Reading a minibinder interface through its mutants

An aspartate stands out at this site on the target, a bacterial DUF6285 domain-containing protein: both helices of the 68-residue starting minibinder reach it. All structures and outcomes here come from computation, not from measurement.

Target sequence: MTIFDRPSSSELLKAVIDFIDAETKSDDYPANKRFKLQIVSNVLNIVKREIDLGKKINDDFIQLGAELIKDKDFSISKLADKIKNNEINVSDQNIIDFLYDLTEKKIDIDNPKYKKN

Starting binder sequence: SIEKEFNRLIAERADLLQKLKAIDEDPGGVSEADIQRTIVETIELMEHIAEVRQELGESIATGDDFAN

Co-folded model of the target and the binder:
């Protein structure tokens, strides 16, 4: 249940993306415009996936990261600073696990199809 | 173009994911120096991708960088 109107932002984004994709797949569509709209469609898909997945990913990794750096206000920038200043042991398996999982989730948002054949 | 640079960095991140996967699955099979290098590279790449993602958004908003 939400206080926001329907269709949701994600549903509206899907409609716009589907329209752009359908228009740009025509054999008659001008090539230079197709290229630009495919970039726009890719960026809109990134935004939509971030809307769909991003809150849970953010909340999970903020909590885990806060434990790793012992700072409730976690950020990747703070983690980077602590590594640079030798405040965190970079060979800690918990850091490795965190970065692996975070990197995988970022790929899910930015380009989930990258690893296809 | 900035879009091409973004895609190149995403591919580089996928390569680093494979290195992280190898470490996660067999941490005793990777040297401590290689682990440290991989972690530092991952963090630096995350920061670089964030910068390029910002530039990509600005490029779309202005339209000028798509022409070049």
């Amino acid at each position: 249940m939400t206080i926001f109107d329907r269709p949701s932002s994600s549903e509206l984004l899907k409609a716009v993306i589907d329209f752009i994709d359908a228009e740009t797949k025509s054999d008659d569509y001008p090539a230079n415009k197709r290229f630009k709209l495919q970039i726009v469609s890719n960026v809109l898909n990134i935004v939509k996936r971030e809307i769909d997945l991003g809150k849970k990913i953010n909340d999970d990794f903020i909590q885990l990261g806060a434990e790793l750096i012992k700072d409730k206000d976690f950020s990747i920038s703070k983690l980077a600073d602590k590594i640079k200043n030798n405040e965190i042991n970079v060979s800690d398996q918990n850091i490795i696990d965190f970065l692996y999982d975070l990197t995988e989730k970022k790929i899910d948002i930015d380009n989930p199809k990258y690893k296809k054949n | 173009s900035i879009e091409k640079e973004f895609n190149r960095l995403i591919a580089e991140r996928a390569d680093l994911l494979q290195k992280l996967k190898a470490i996660d699955e067999d941490p005793g099979g990777v040297s401590e120096a290689d682990i440290q290098r991989t972690i530092v590279e991952t963090i630096e790449l995350m920061e670089h991708i964030a910068e390029v993602r910002q530039e990509l958004g600005e490029s779309i908003a202005t339209g000028d960088d798509f022409a070049n």

That aspartate is target D110. Each mutant is made from the best design so far and compared with it, and every mutation is in the binder.

Would R13→Y in helix 1 with I39→F in helix 2 be predicted to mature affinity?

Result: Yes, predicted affinity improves, and both are carried forward. F39 keeps the contacts with target V90 and L99 and adds I83 and I96, plausibly filling this hydrophobic patch better. Y13 gives up a salt bridge to target D110 and lies against T103 and I107. Neither mutation can be credited alone.

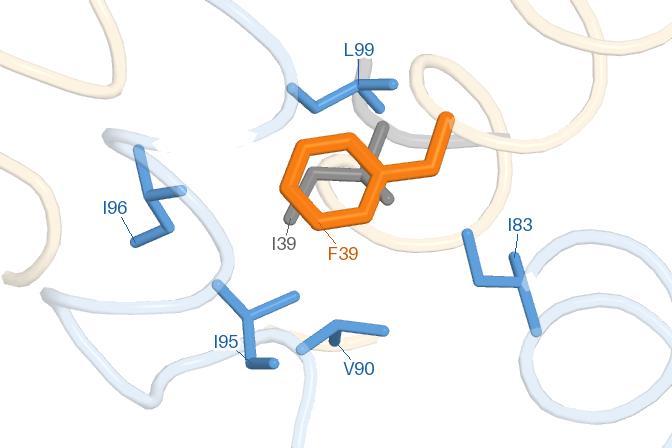
I39→F, with the old side chain gray, the new one orange, and target I83, V90, I96 and L99 blue. The close-ups each come from a single predicted structure, whose polar contacts are dashed; the description keeps to bonds found in a majority of the models.

Does R53→A in helix 2 make the modelled binder stickier?

Result: No, it is predicted to be far less sticky. Alanine cannot form the arginine's salt bridges to target E50 and D110. The mutant has no reliable modelled placement, so its contacts are unknown.

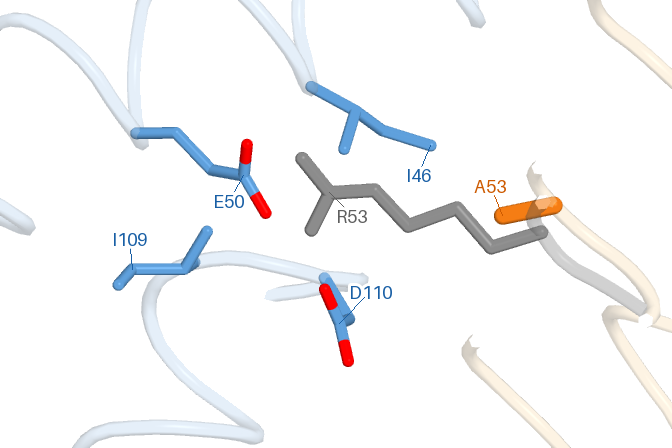
R53→A beside target I46, E50 and D110.

Does D24→K in helix 1 weaken the computed interaction?

Result: No, the predicted interaction tightens greatly, and K24 is kept. The aspartate sat near another negative charge, target D97. Lysine forms a salt bridge with that residue and touches target Y100, so repulsion probably becomes attraction.

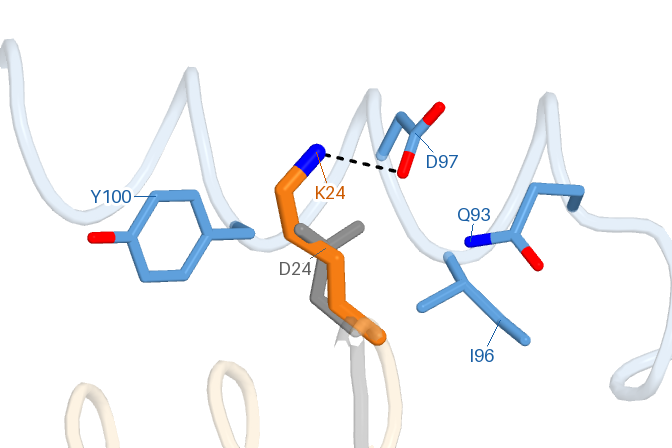
D24→K with target Q93, I96, D97 and Y100.

Any predicted binding penalty from F39→L and I60→L in helix 2?

Result: None is predicted, and no bonus either, so neither is kept. L39 loses target I96 but holds I83, V90 and L99, which may be enough. L60 retains target V43 while losing target I39 and V40.

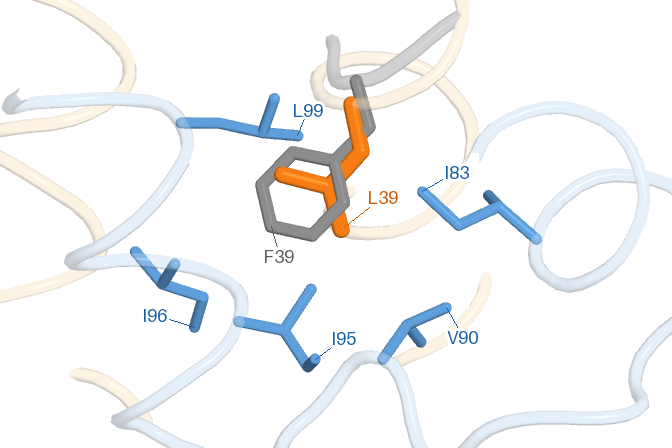
F39→L among target I83, V90, I96 and L99.

Would E44→Q in helix 2 with F66→E in the terminal loop be expected to mature affinity?

Result: No, predicted affinity stays flat. Binder E44 only grazed target K84, while F66 rested on target K36 and I39. Neither replacement makes a lasting contact, suggesting that these interactions contribute little.

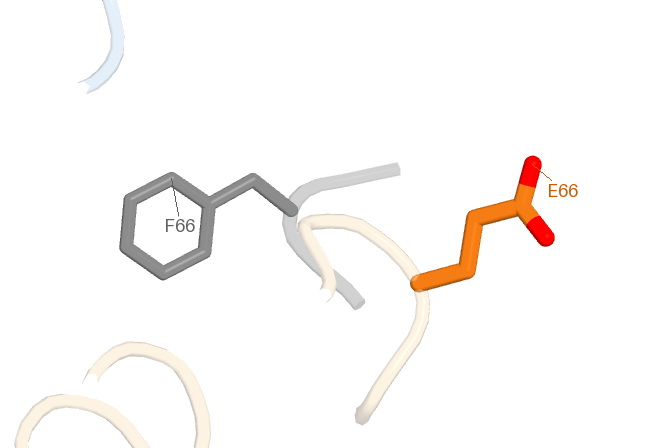
F66→E, with the old binder laid onto the new pose.

Does R53→M make the binder stickier in the model?

Result: No, it is computed to be less sticky. Methionine leans on target I46 but forfeits the salt bridges to E50 and D110, and some helix 1 contacts also disappear. Together with the alanine mutant, this suggests that the positive charge matters.

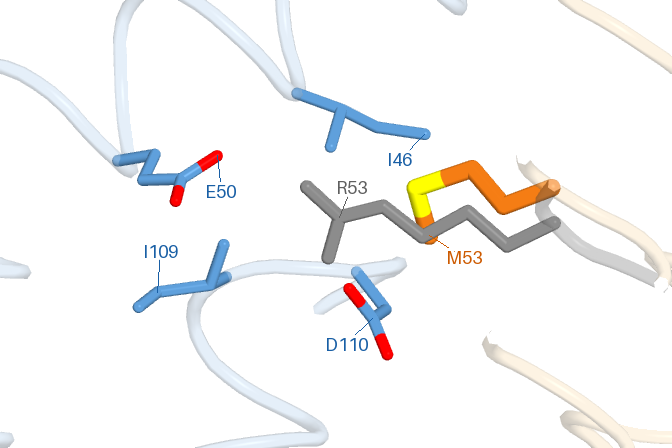
R53→M near target I46, E50 and D110.

Do N7→L and I10→F in helix 1, with E44→W, weaken the predicted interaction?

Result: Yes, the modelled interaction weakens. L7 loses the hydrogen bond to target N111, and W44 finds no stable partner. F10 adds target I107 and N111 to its contacts with D110 and Y114, yet the combination still falls behind. No single cause is isolated.

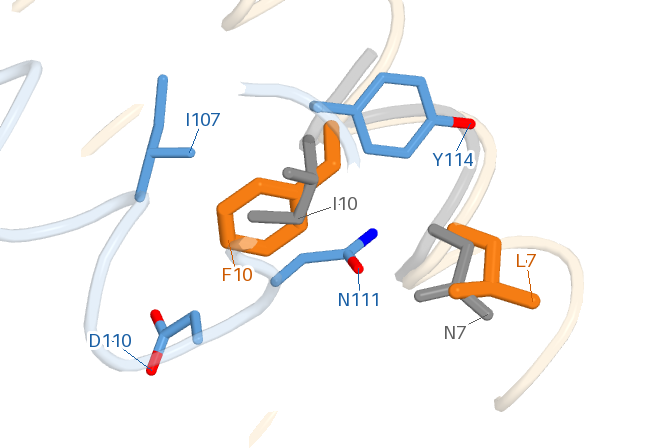
I10→F and N7→L with target I107, D110, N111 and Y114.

Any computed binding penalty from A11→W and L17→Y in helix 1?

Result: Yes, a penalty is predicted. W11 still meets target Y114, and Y17 keeps the leucine's neighbours while adding hydrogen bonds to target Y100 and E104. The contacts do not explain the loss.

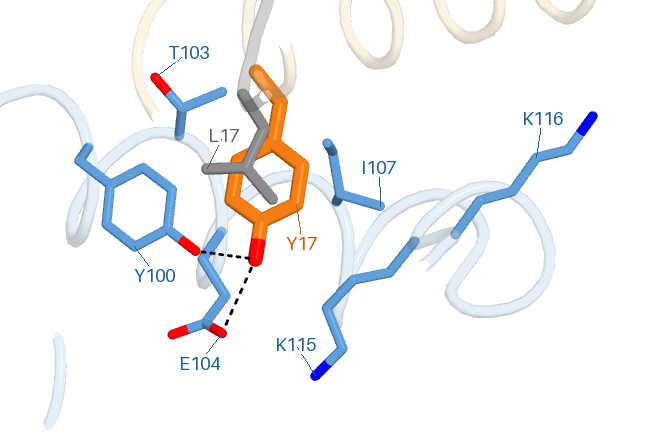
L17→Y beside target Y100, T103, E104 and I107.

Would I10→L count as affinity-maturing in the model?

Result: No, predicted affinity is about level. These similarly sized side chains both sit against target D110 and Y114. Binder N7 loses its hydrogen bond to target N111 without evident cost.

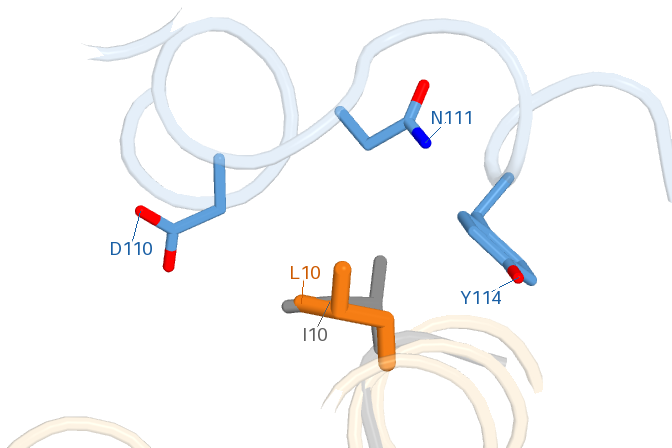
I10→L with target D110, N111 and Y114.

Is I43→K in helix 2 expected to make the binder stickier?

Result: No, it is predicted to be much less sticky. Lysine keeps target A80 and reaches I76, while binder F39 loses target I96. Placing a charge among nonpolar side chains, away from water, is the likely cost.

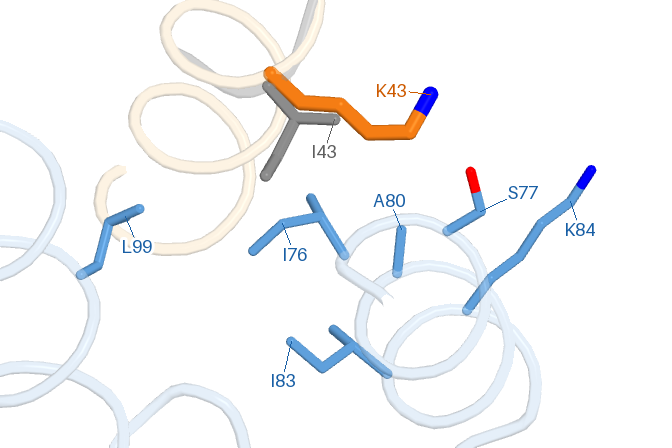
I43→K among target I76, A80, I83 and K84.

Do I23→L in helix 1, I35→L in helix 2 and F39→V weaken the modelled interaction?

Result: Yes, the predicted interaction weakens sharply. L23 still touches target I96, and L35 extends from target V90 to S91 and I96. The smaller V39 loses target I83 and I96, and hydrogen bonds from binder K24 and Q36 also go. An underfilled patch is plausible, although valine is not tested alone.

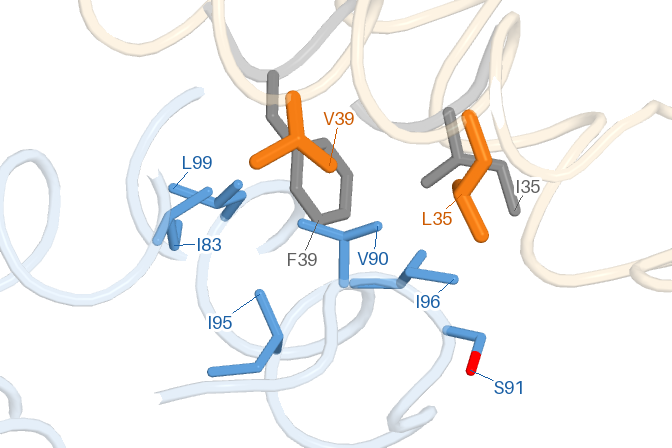
F39→V and I35→L with target I83, V90, S91, I96 and L99.

Any expected binding penalty from V40→I in helix 2?

Result: The prediction shows neither penalty nor bonus. Isoleucine stays against target K84 and also reaches I83, but its extra carbon appears to add little.

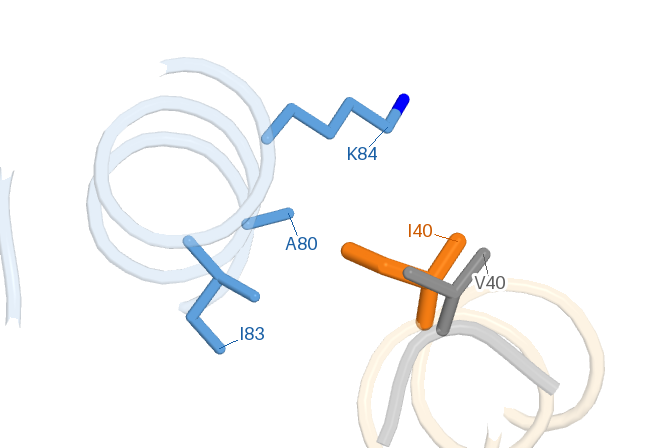
V40→I beside target A80, I83 and K84.

Would E3→A in helix 1 mature the computed affinity?

Result: No, predicted affinity holds steady, so E3 stays. Alanine still touches target I39 but loses the hydrogen bond to target N42, which therefore seems dispensable.

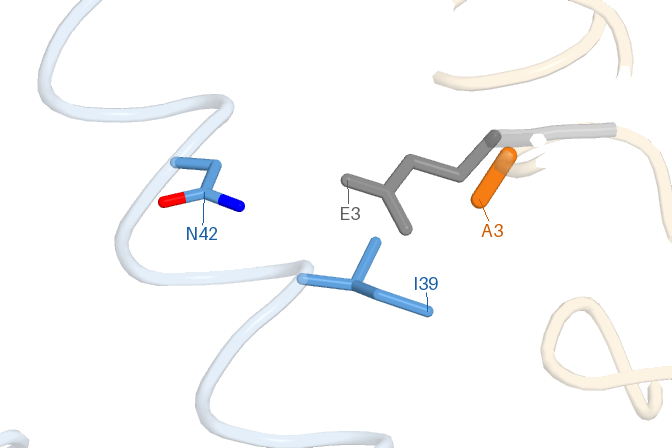
E3→A with target I39 and N42.

Do L20→H in helix 1 and Q36→I in helix 2 make the modelled binder stickier?

Result: No, the prediction is a less sticky binder. The more polar H20 keeps target L99 and Y100 but loses T103. I36 touches target I83 and V90, yet cannot make glutamine's hydrogen bonds to target N86 and the I83 backbone. Either mutation could be responsible.

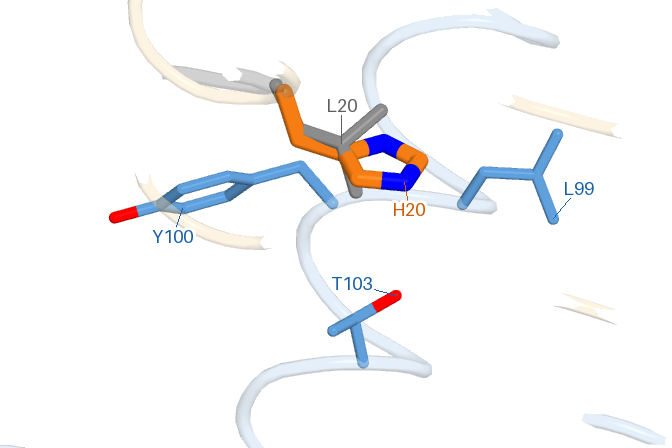
L20→H near target L99, Y100 and T103.

Does Y13→N weaken the computed interaction?

Result: No, it is predicted to tighten, and N13 is carried forward. Asparagine keeps target I107 but gives up T103 and K106, while binder T42 gains a contact with target T103. Removing the ring may relieve crowding, though the contacts do not settle this.

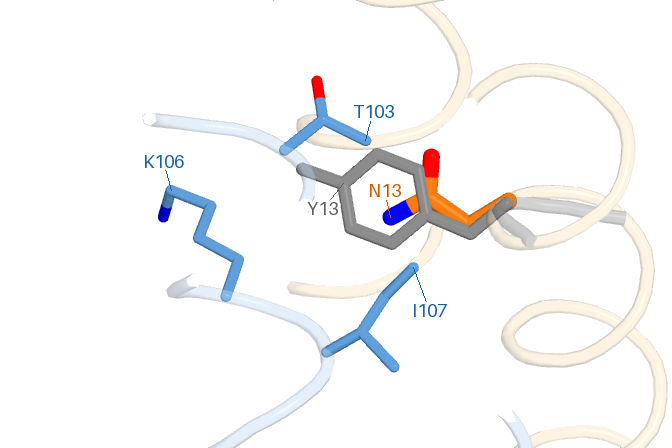
Y13→N with target T103, K106 and I107.

Any modelled binding penalty from F6→R and N13→S in helix 1, with T42→N in helix 2?

Result: None is predicted, nor any gain. R6 leaves target I46 and forms a salt bridge with D110, while binder R53 loses its own bridge to that aspartate. S13 stays on target I107, and binder N42 trades packing for a hydrogen bond to target T103. Gains and losses may cancel.

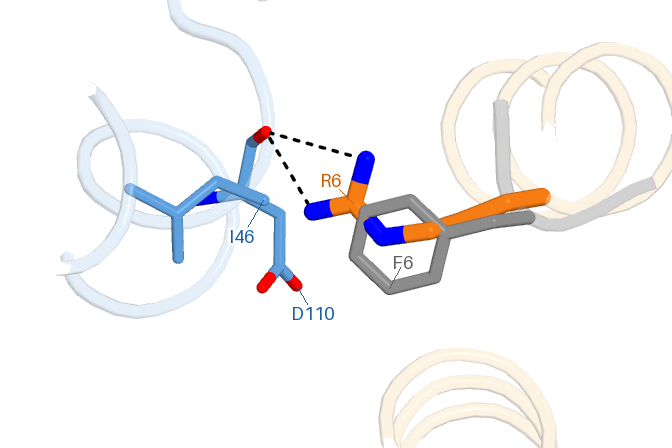
F6→R beside target I46 and D110.

Would E3→A, Q18→M and K24→R, all in helix 1, be predicted to mature affinity?

Result: No, computed affinity is essentially unchanged. A3 again loses the bond to target N42, and M18 settles against target K116, which glutamine only brushed. R24 lies along target I96, D97 and Y100 without the lysine's salt bridge, so avoiding a negative charge here may matter more than that bridge.

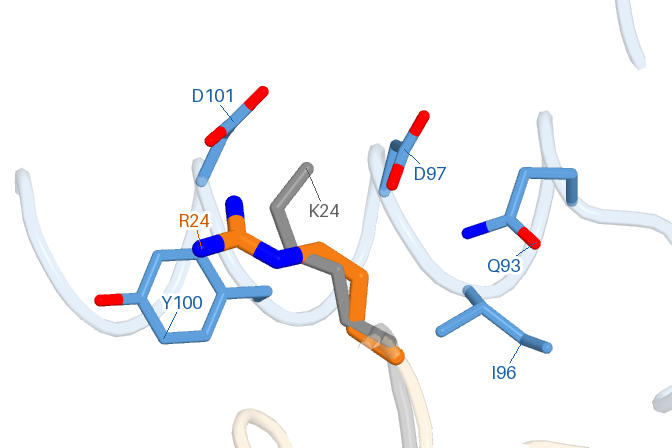
K24→R with target Q93, I96, D97 and Y100.

Do E3→A, N13→R and I43→L make the binder stickier in the model?

Result: Yes, it is predicted to be stickier, and all three are kept. Where I43 touched target A80 and I83, L43 meets target I76, L79, A80 and L99, a nonpolar group suited to leucine. R13 regains its salt bridge to target D110, despite the like charge of target K106 nearby. A3 keeps target I39. Since E3→A alone was neutral earlier, the gain probably comes from one or both of the others.

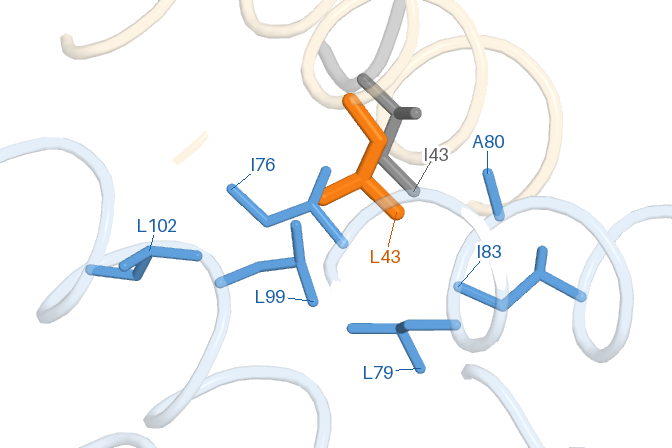
I43→L among target I76, L79, A80 and L99.

This mutant is the best overall, with predicted binding far better than the start. It carries E3→A, D24→K, I39→F and I43→L, and position 13 is arginine again.

Final binder sequence: SIAKEFNRLIAERADLLQKLKAIKEDPGGVSEADIQRTFVETLELMEHIAEVRQELGESIATGDDFAN

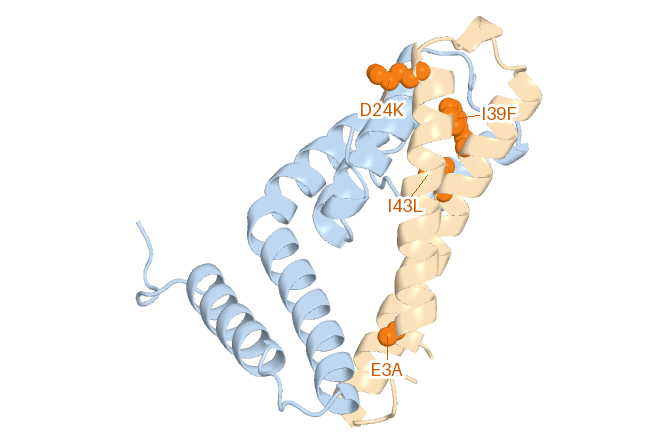
The final complex, with the target pale blue, the binder pale orange, and side chains that differ from the start as orange spheres.

The predictions favor a hydrophobic centre flanked by matching charges. Binder position 39 suits phenylalanine against target I83, V90, I96 and L99; leucine appears tolerated, whereas valine belongs to a much poorer mutant. Position 43 suits leucine or isoleucine near target A80. Binder L17 and L20 cover the surface around target Y100, and binder Q36 supplies hydrogen bonds; mutants replacing these fare worse, though always alongside other mutations.

On the flanks, the predictions favor lysine or arginine at binder position 24 near target D97, and arginine at 53 facing target E50. Position 13 prefers asparagine to tyrosine and holds arginine in the best design, while positions 3, 40, 60 and 66 tolerate the mutations tried. The models argue against an acid at 24, lysine at 43, a neutral residue at 53, and adding aromatic bulk along helix 1 merely to gain contacts.